# A nanobody against TusC

## The starting design and how it sits

The target is the sulfurtransferase complex subunit TusC from Idiomarinaceae, and the binder is a nanobody. All structures and outcomes here come from computer prediction and may not match real binding.

Target sequence: MLMFHFTKPANHASARQGLDMLLMAVSLDQPCCALYSGEALEQLLKPLSSFDPLKKIGMLDAVFDFADIYVDSASFTAMNVSVDNFRVPVKVIDSAEIDRLNSQAKHKLLF

Starting binder: QVQLQESGGGLVQAGGSLTLSCAVSGLISSLNIVGWFRQAPGKEREFVAAIPLIGGTTYYTDSVKGRFTISRDNAKNTVFLQMNSLKPEDTAVYYCAAKKWTARSYRIEPEDYDYWGQGTQVTVSS

Structure prediction before any mutation:
Amino acid sequence: MLMFHFTKPANHASARQGLDMLLMAVSLDQPCCALYSGEALEQLLKPLSSFDPLKKIGMLDAVFDFADIYVDSASFTAMNVSVDNFRVPVKVIDSAEIDRLNSQAKHKLLF
Amino acid sequence: QVQLQESGGGLVQAGGSLTLSCAVSGLISSLNIVGWFRQAPGKEREFVAAIPLIGGTTYYTDSVKGRFTISRDNAKNTVFLQMNSLKPEDTAVYYCAAKKWTARSYRIEPEDYDYWGQGTQVTVSS
């Protein structure tokens, strides 16, 4: 499958660019997953204002029933938030699970 | 290609317990979810439980919640269905099924699954 690995904060241009590519892949029924680590967890947080350039993240769940959205557990613990603060359901995974996920990816795209 | 082999079926008294196993072989890296379905005589194949091969979230049909537990052993490439407090209504042929990676990951319909085992009979006597 194709891995979309997000690493940049919400205000970085690659966040929206990677999301648009992920939505295209999902709409074409491409075997894919999304992994969020480090500063990219900020992209998954519910917005604090009406300005929300990443609002389309919600379409992954609501429109496409795309459930393979993964969050690095070390990054999640460091952020000290609840999964309820996220705009979509996620799977929090540890380093061993990330290694297995990486081994199943034929191609990895970094954002 | 992927092969699935169920084992552990049999005859058990109502209230008893049974553990089903599904040995998975072949191109396992292509798989996203392993699930259990069952088919009673004269009925359609129905979803029982599913486990993603990555992550901890498991899924159950309402009639088995609290009685059945799905688990996996990644080192042995085996998925288990622990069935407790068995009822005569649980009598069926139980099928292991596996789903490849797709954009839509949480399908519980039989047609969403790409590979099927041959089934194992579970009979619960009253």
């Amino acid at each position: 499958m194709l891995m979309f690995h997000f690493t940049k904060p919400a205000n970085h241009a690659s966040a929206r660019q990677g999301l648009d590519m992920l939505l295209m892949a999902v709409s074409l029924d491409q075997p894919c997953c999304a992994l969020y680590s480090g500063e990219a967890l900020e992209q998954l947080l519910k917005p604090l204002s009406s300005f929300d350039p990443l609002k389309k993240i919600g379409m992954l769940d609501a429109v496409f029933d795309f459930a393979d959205i993964y969050v690095d557990s070390a990054s999640f613990t460091a952020m000290n938030v609840s999964v309820d603060n996220f705009r979509v359901p996620v799977k929090v995974i540890d380093s061993a699970e990330i290694d297995r996920l990486n081994s199943q990816a034929k191609h990895k795209l970094l954002f | 290609q992927v092969q699935l082999q169920e084992s552990g079926g049999g005859l058990v008294q109502a209230g008893g317990s049974l553990t089903l196993s599904c040995a998975v072989s072949g191109l396992i890296s292509s798989l996203n979810i392993v699930g259990w379905f069952r088919q009673a005589p004269g009925k359609e194949r129905e979803f029982v439980a599913a486990i993603p091969l990555i992550g901890g979230t498991t899924y159950y049909t309402d009639s088995v919640k609290g009685r059945f537990t799905i688990s996996r052993d990644n080192a042995k490439n085996t998925v288990f269905l622990q069935m407790n407090s068995l009822k005569p209504e649980d009598t069926a042929v139980y099928y292991c099924a596996a789903k490849k990676w797709t954009a839509r990951s949480y399908r519980i319909e039989p047609e969403d699954y790409d590979y099927w085992g041959q089934g194992t009979q579970v009979t619960v006597s009253s």

Residues are numbered sequentially along each chain, without an antibody numbering scheme.

In the binder's CDR2 loop, Ile54 rests against target Tyr70, Ile93, Arg100 and Leu101. In CDR3, Trp101 lies across the neighbouring surface, Ala103 meets target Val26 and Asp29, and Ser105 hydrogen-bonds to target Asp68, as does Asn32 of CDR1. Every mutation is made in the binder, starting from the best design so far.

## Loop contacts across the target face

Q: Trial 1 combines Ser29 to Asp, Asn32 to Tyr and Trp101 to Gly. Ser29 grazes target Gln104, and Asn32 bonds to target Asp68. Trp101 covers target Met1, Pro31, Cys33, Asp68, Tyr70 and Leu101 and hydrogen-bonds to Gln104. What happens?

A: Predicted affinity falls, and the binder has no reliable placement. Removing the broad indole ring is a plausible cause, but the three mutations cannot be separated.

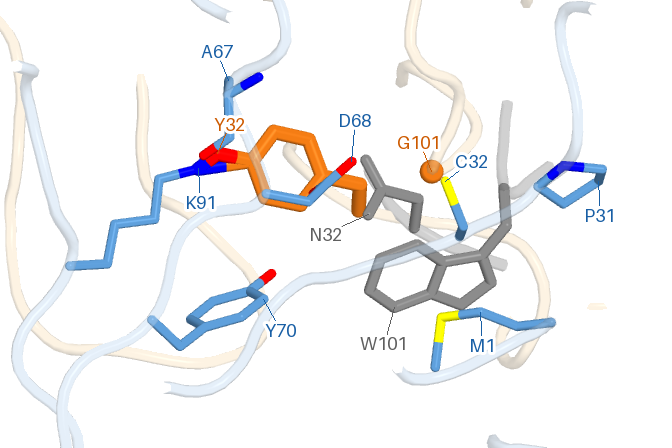
Trp101 to Gly and Asn32 to Tyr near target Met1, Asp68 and Tyr70, with old side chains gray, new ones orange and target residues blue. Dashes in these pictures mark polar contacts in a single prediction; the discussion ignores those that don't recur across predictions.

Q: Trial 2 changes Tyr106, which brushes target Asp65, to Phe. How does the design fare?

A: It falls in predicted affinity, and its position becomes uncertain. Phe lacks a hydroxyl to offer the acidic side chain, though so faint a contact explains little.

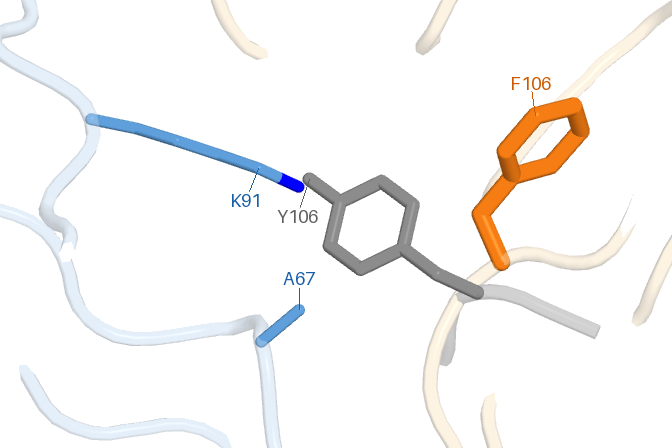
Tyr106 to Phe, with target Ala67 and Lys91.

Q: Ile54 sits against target Tyr70, Ile93, Arg100 and Leu101. What does Ile54 to Leu do in trial 3?

A: Predicted affinity falls, with no dependable binding mode. Leu is the same size but branches farther from the backbone, so this patch probably selects for shape as well as hydrophobicity.

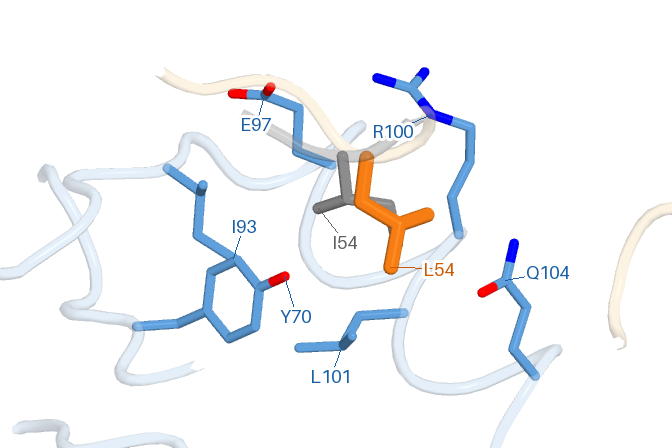
Ile54 to Leu, laid onto the earlier design's pose, among target Tyr70, Ile93, Arg100 and Leu101.

Q: Trial 4 takes Gly56, at the edge of target Glu97, to Val. What follows?

A: A fall in predicted affinity follows, and the complex is poorly defined. Val may restrict the turn in which the backbone of binder Gly55 hydrogen-bonds to Glu97.

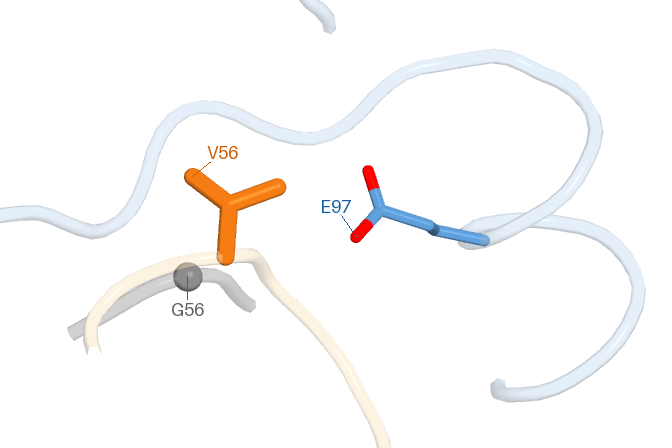
Gly56 to Val beside target Glu97.

Q: Ala103 nestles against target Val26 and Asp29, bonding to Asp29 through its backbone. What about Ala103 to Phe in trial 5?

A: Predicted affinity falls and no convincing arrangement emerges, perhaps because a ring needs more room than this spot offers. The starting design remains the best so far.

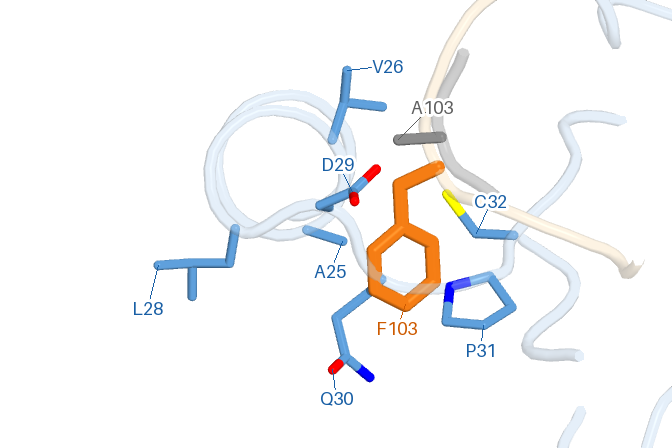
Ala103 to Phe, laid onto the earlier design's pose, near target Val26, Asp29 and Pro31.

## Target Lys91 and the surrounding surface

Q: Trial 6 changes Pro52, in only light contact with target Lys91, to Asp. What is the result?

A: Predicted affinity rises. Asp52 forms a salt bridge with Lys91, and this charge pairing apparently outweighs the new proximity of binder Arg107 to the same lysine. The mutation is carried forward.

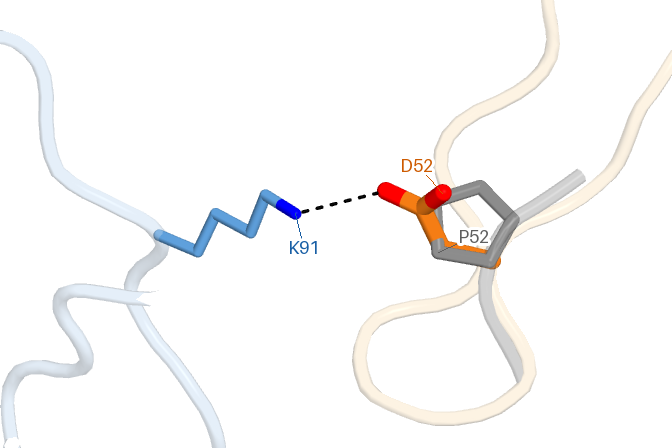
Pro52 to Asp beside target Lys91.

Q: Trial 7 makes Leu53 to Glu, Trp101 to Arg and Ala103 to His. Leu53 skims target Arg100, Trp101 covers the surface around target Tyr70, and Ala103 meets target Val26 and Asp29. How does the set fare?

A: Predicted affinity falls sharply, leaving no trustworthy placement. A charge in place of the indole, or crowding at position 103, could be responsible, but neither is isolated.

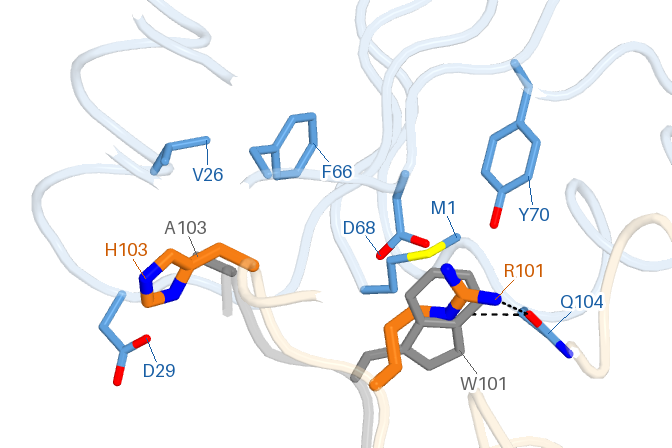
Trp101 to Arg and Ala103 to His, with target Met1, Val26, Asp29 and Tyr70.

Q: Trial 8 tries Leu31 to Pro, Asp52 to Gln and Ala103 to Gly. The old residues respectively graze target Gln104, pair with target Lys91 and rest on target Val26 and Asp29. What happens?

A: There is a large fall in predicted affinity, and the binding mode is unresolved. Gln cannot form a salt bridge, Gly has no methyl to pack, and Pro constrains CDR1. Any of these may contribute.

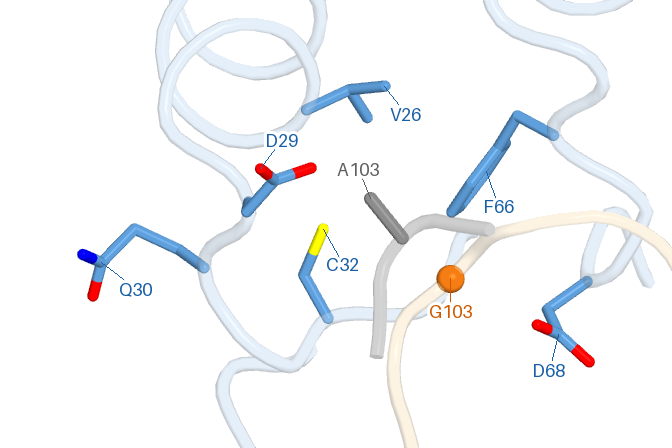
Ala103 to Gly near target Val26 and Asp29.

## Along CDR3

Q: Lys100 makes no lasting contact with the target. What does Lys100 to Gly do in trial 9?

A: Predicted affinity holds about level. Gly100 also stays clear of the target. Binder Trp101 gains packing with target Gln104, and binder Ser105 regains a hydrogen bond to target Asp68, to no evident benefit. The mutation is set aside.

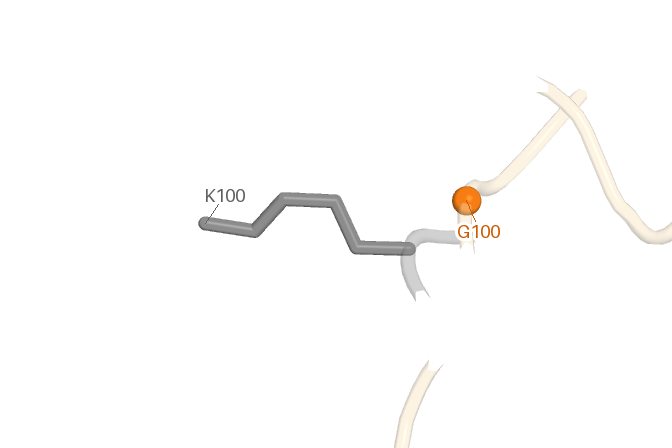
Lys100 to Gly, with no target residue close enough to draw.

Q: Trial 10 changes Asp114, also without a regular target partner, to Asn. What is the effect?

A: Predicted affinity hardly moves. Asn114 finds no partner either, so this charge seems unimportant, and Asp stays.

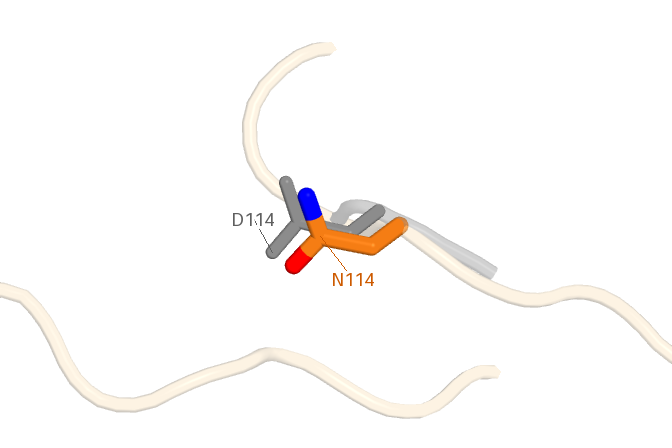
Asp114 to Asn, with no target residue near enough to show.

Q: Trp101 lies on target Met1, Asp68, Tyr70 and Leu101 and hydrogen-bonds to Gln104. How does Trp101 to Met fare in trial 11?

A: Predicted affinity falls steeply, and the binder cannot be placed with confidence. This single mutation shows that the position matters. Met is hydrophobic, but it probably cannot replace the indole's flat face and hydrogen-bonding NH.

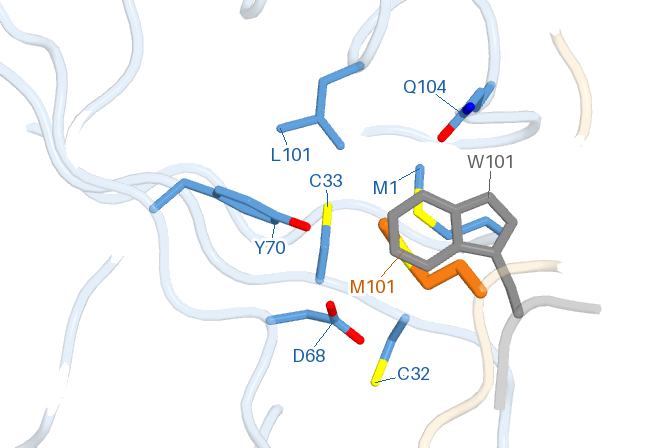
Trp101 to Met among target Met1, Asp68, Tyr70, Leu101 and Gln104.

Q: Trial 12 combines Lys100 to Gly, Tyr106 to Gly and Tyr113 to Phe. Only Tyr106 has a steady partner, now packing against target Asp65 and hydrogen-bonding to it. What results?

A: Predicted affinity rises greatly, and all three mutations are carried forward. Gly106 bonds backbone to backbone with Asp65, while Gly100 and Phe113 stay off the target. Binder Arg104 gains a salt bridge to Asp65. Binder Ser105 gives up packing on target Ala67 but bonds to both the side chain and backbone of target Asp68, and binder Arg107 no longer lies near target Lys91.

Glycine may let the loop settle closer, which Phe106, keeping the ring without its hydroxyl, would not allow. Still, no mutation can take sole credit, and Lys100 to Gly did little alone.

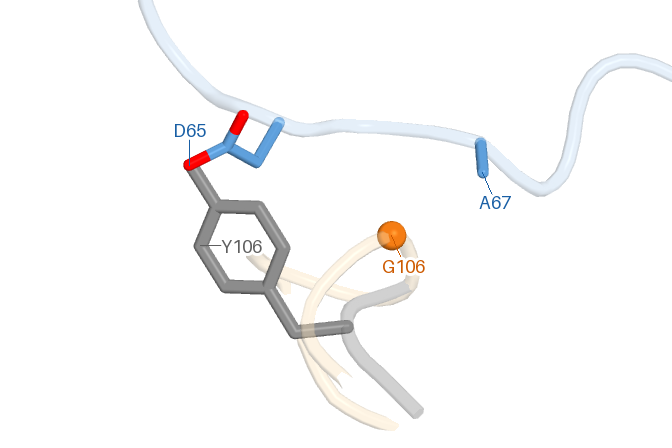
Tyr106 to Gly near target Asp65 and Ala67, with the old binder laid onto the new pose.

Q: Trial 13 repeats Asp114 to Asn on this design, where Asp114 still lacks a target partner. What happens this time?

A: Predicted affinity is again essentially unchanged. Asn114 makes no lasting contact and is not kept.

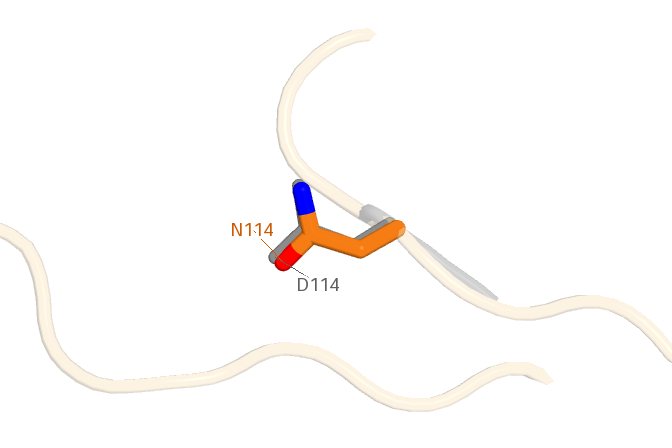
Asp114 to Asn, with no target residue within drawing range.

## The target's Asp68 loop and Tyr70 patch

Q: Trial 14 makes Ser29 to Asp, Asp52 to Glu and Ser105 to Thr. Ser29 brushes target Gln104, Asp52 pairs with target Lys91, and Ser105 hydrogen-bonds to target Asp65, Ala67 and Asp68. How do these mutations fare?

A: Predicted affinity falls a long way. Binder Asp29 only skims target Ser103 and Gln104. Glu52 keeps the salt bridge and packs against Lys91, but brings its charge near Asp68. Thr105 touches Asp68 without serine's hydrogen bonds. Binder Asn32 loses its bond to Asp68, and binder Arg104 its bridge to Asp65. The disrupted polar network is the likely cause, though the blame cannot be divided.

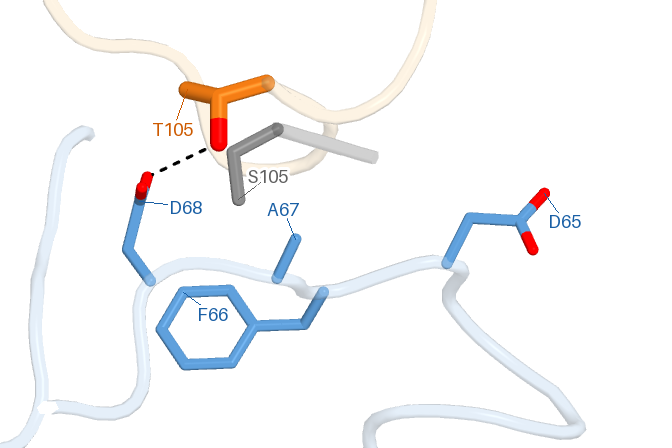
Ser105 to Thr beside target Asp65, Ala67 and Asp68.

Q: Trial 15 tries Ser29 to Gln, Ala103 to Leu and Ser105 to Tyr. These positions respectively graze target Gln104, rest on target Val26 and Asp29, and bond to the target's Asp68 loop. What follows?

A: The fall in predicted affinity is large, and no credible complex emerges. Bulk at two close-fitting positions may hold CDR3 away, but neither mutation is tested alone.

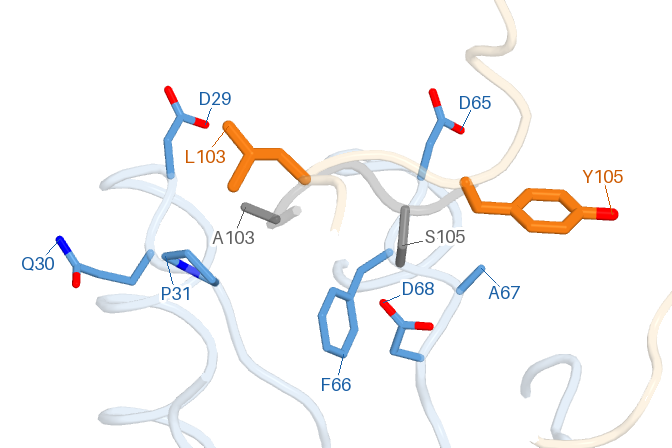
Ala103 to Leu and Ser105 to Tyr, with target Asp29, Asp65 and Asp68.

Q: Ile54 still contacts target Tyr70, Ile93, Arg100 and Leu101. What does Ile54 to Val do in trial 16?

A: Predicted affinity falls markedly. Val54, one carbon shorter, keeps the other contacts but no longer reaches Leu101. Taken with the Leu result, this suggests the patch needs both isoleucine's reach and its branching.

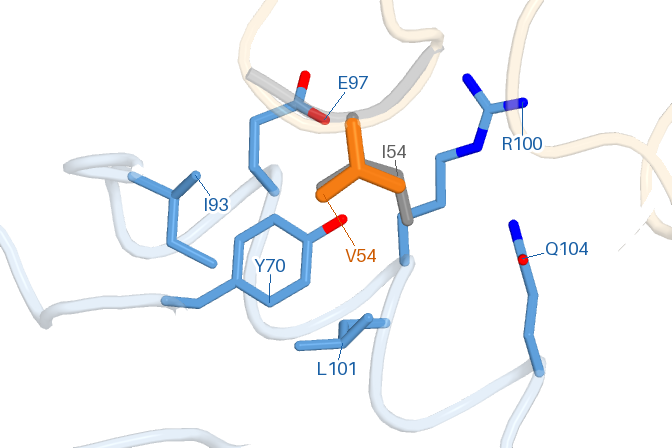
Ile54 to Val among target Tyr70, Ile93, Arg100 and Leu101.

Q: Trial 17 changes Asp52, the partner of target Lys91, to Arg. What is the outcome?

A: Predicted affinity falls. Arg52 forms a salt bridge with target Asp68 instead, and binder Ser105 loses its packing there. Pairing with Lys91 seems more useful than adding a partner to the already engaged Asp68.

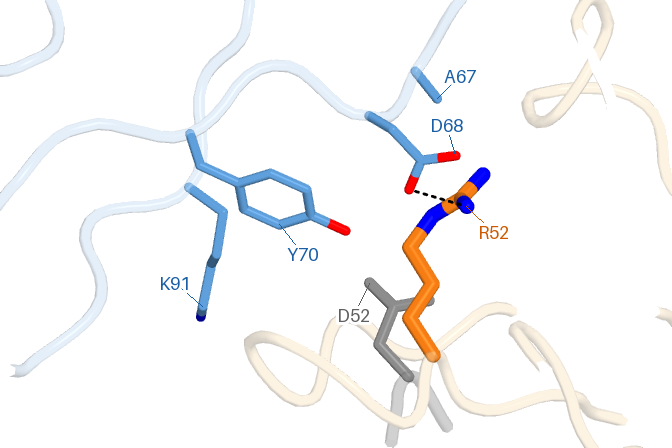
Asp52 to Arg, with target Asp68 and Lys91.

Q: Ile108 has no persistent target contact. How does Ile108 to Leu fare in trial 18?

A: Predicted affinity rises, and the mutation is kept. Leu108 also stays off the target, while binder Asp52 gains packing against target Lys91. The effect may be indirect, through loop shape, as the contacts do not fully explain it.

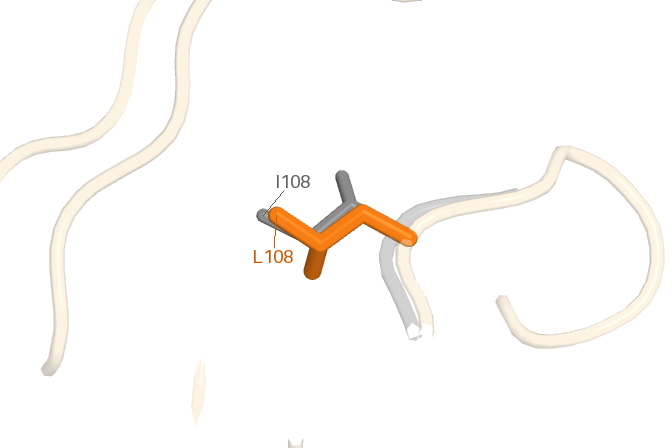
Ile108 to Leu, with no target residue close enough to appear.

Q: Trial 19 combines Ile54 to Tyr, Gly55 to Ile and Gly106 to Trp. Ile54 fills the patch by target Tyr70, while the backbones of Gly55 and Gly106 bond to target Glu97 and Asp65 respectively. What happens?

A: Predicted affinity falls heavily, with no reliable placement. Each mutation adds bulk at a close contact, so any of them could obstruct the fit.

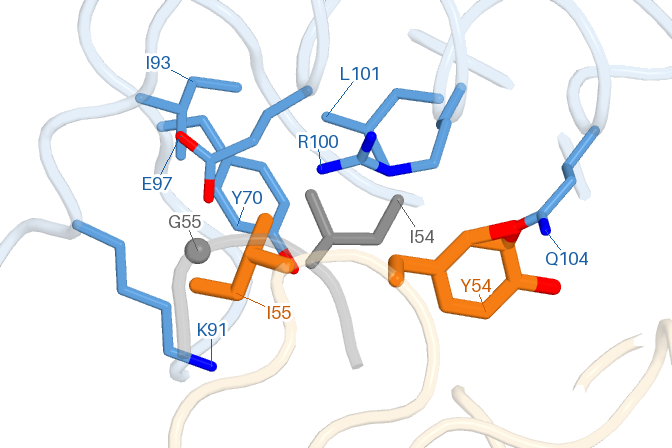
Ile54 to Tyr and Gly55 to Ile near target Tyr70, Ile93, Glu97 and Leu101.

## The whole interface

The best design overall comes from trial 18. It carries Pro52 to Asp, Lys100 to Gly, Tyr106 to Gly, Ile108 to Leu and Tyr113 to Phe. Its predicted affinity is far above that of the start, and its interface is modelled with confidence.

Final binder: QVQLQESGGGLVQAGGSLTLSCAVSGLISSLNIVGWFRQAPGKEREFVAAIDLIGGTTYYTDSVKGRFTISRDNAKNTVFLQMNSLKPEDTAVYYCAAKGWTARSGRLEPEDFDYWGQGTQVTVSS

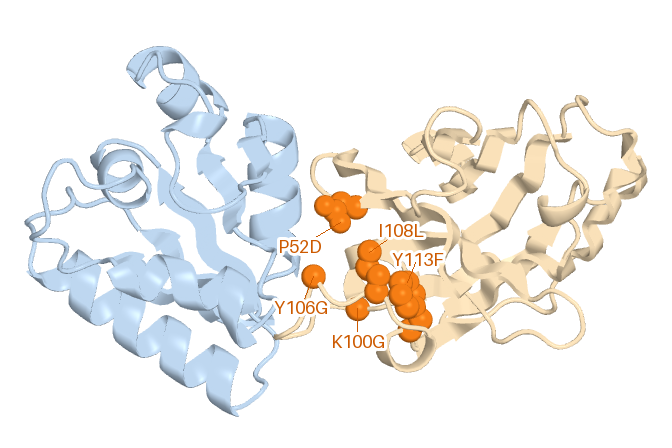
The final complex, with the target pale blue, the binder pale orange and side chains that differ from the start as orange spheres.

The predictions favor a closely fitted hydrophobic centre, with binder Ile54 and Trp101 on the surface around target Tyr70 and Leu101. Beside it, they favor a short acidic side chain at binder position 52 for target Lys91, which binder Tyr59 also hydrogen-bonds.

Along the target loop from Asp65 to Asp68, the favored design uses small residues and backbone bonds from binder Ser105 and Gly106. Binder Arg104 pairs with target Asp65 and rests on Phe64, while binder Asn32 bonds to target Asp68. Small residues also appear to suit binder position 103, facing target Val26 and Asp29, and positions 55 and 56, beside target Glu97. Away from the contacts, Leu is preferred to Ile at binder position 108.

The predictions argue against replacing the binder's Trp101, reshaping Ile54 even conservatively, putting a positive charge at position 52, or adding bulk where its loops run close to the target.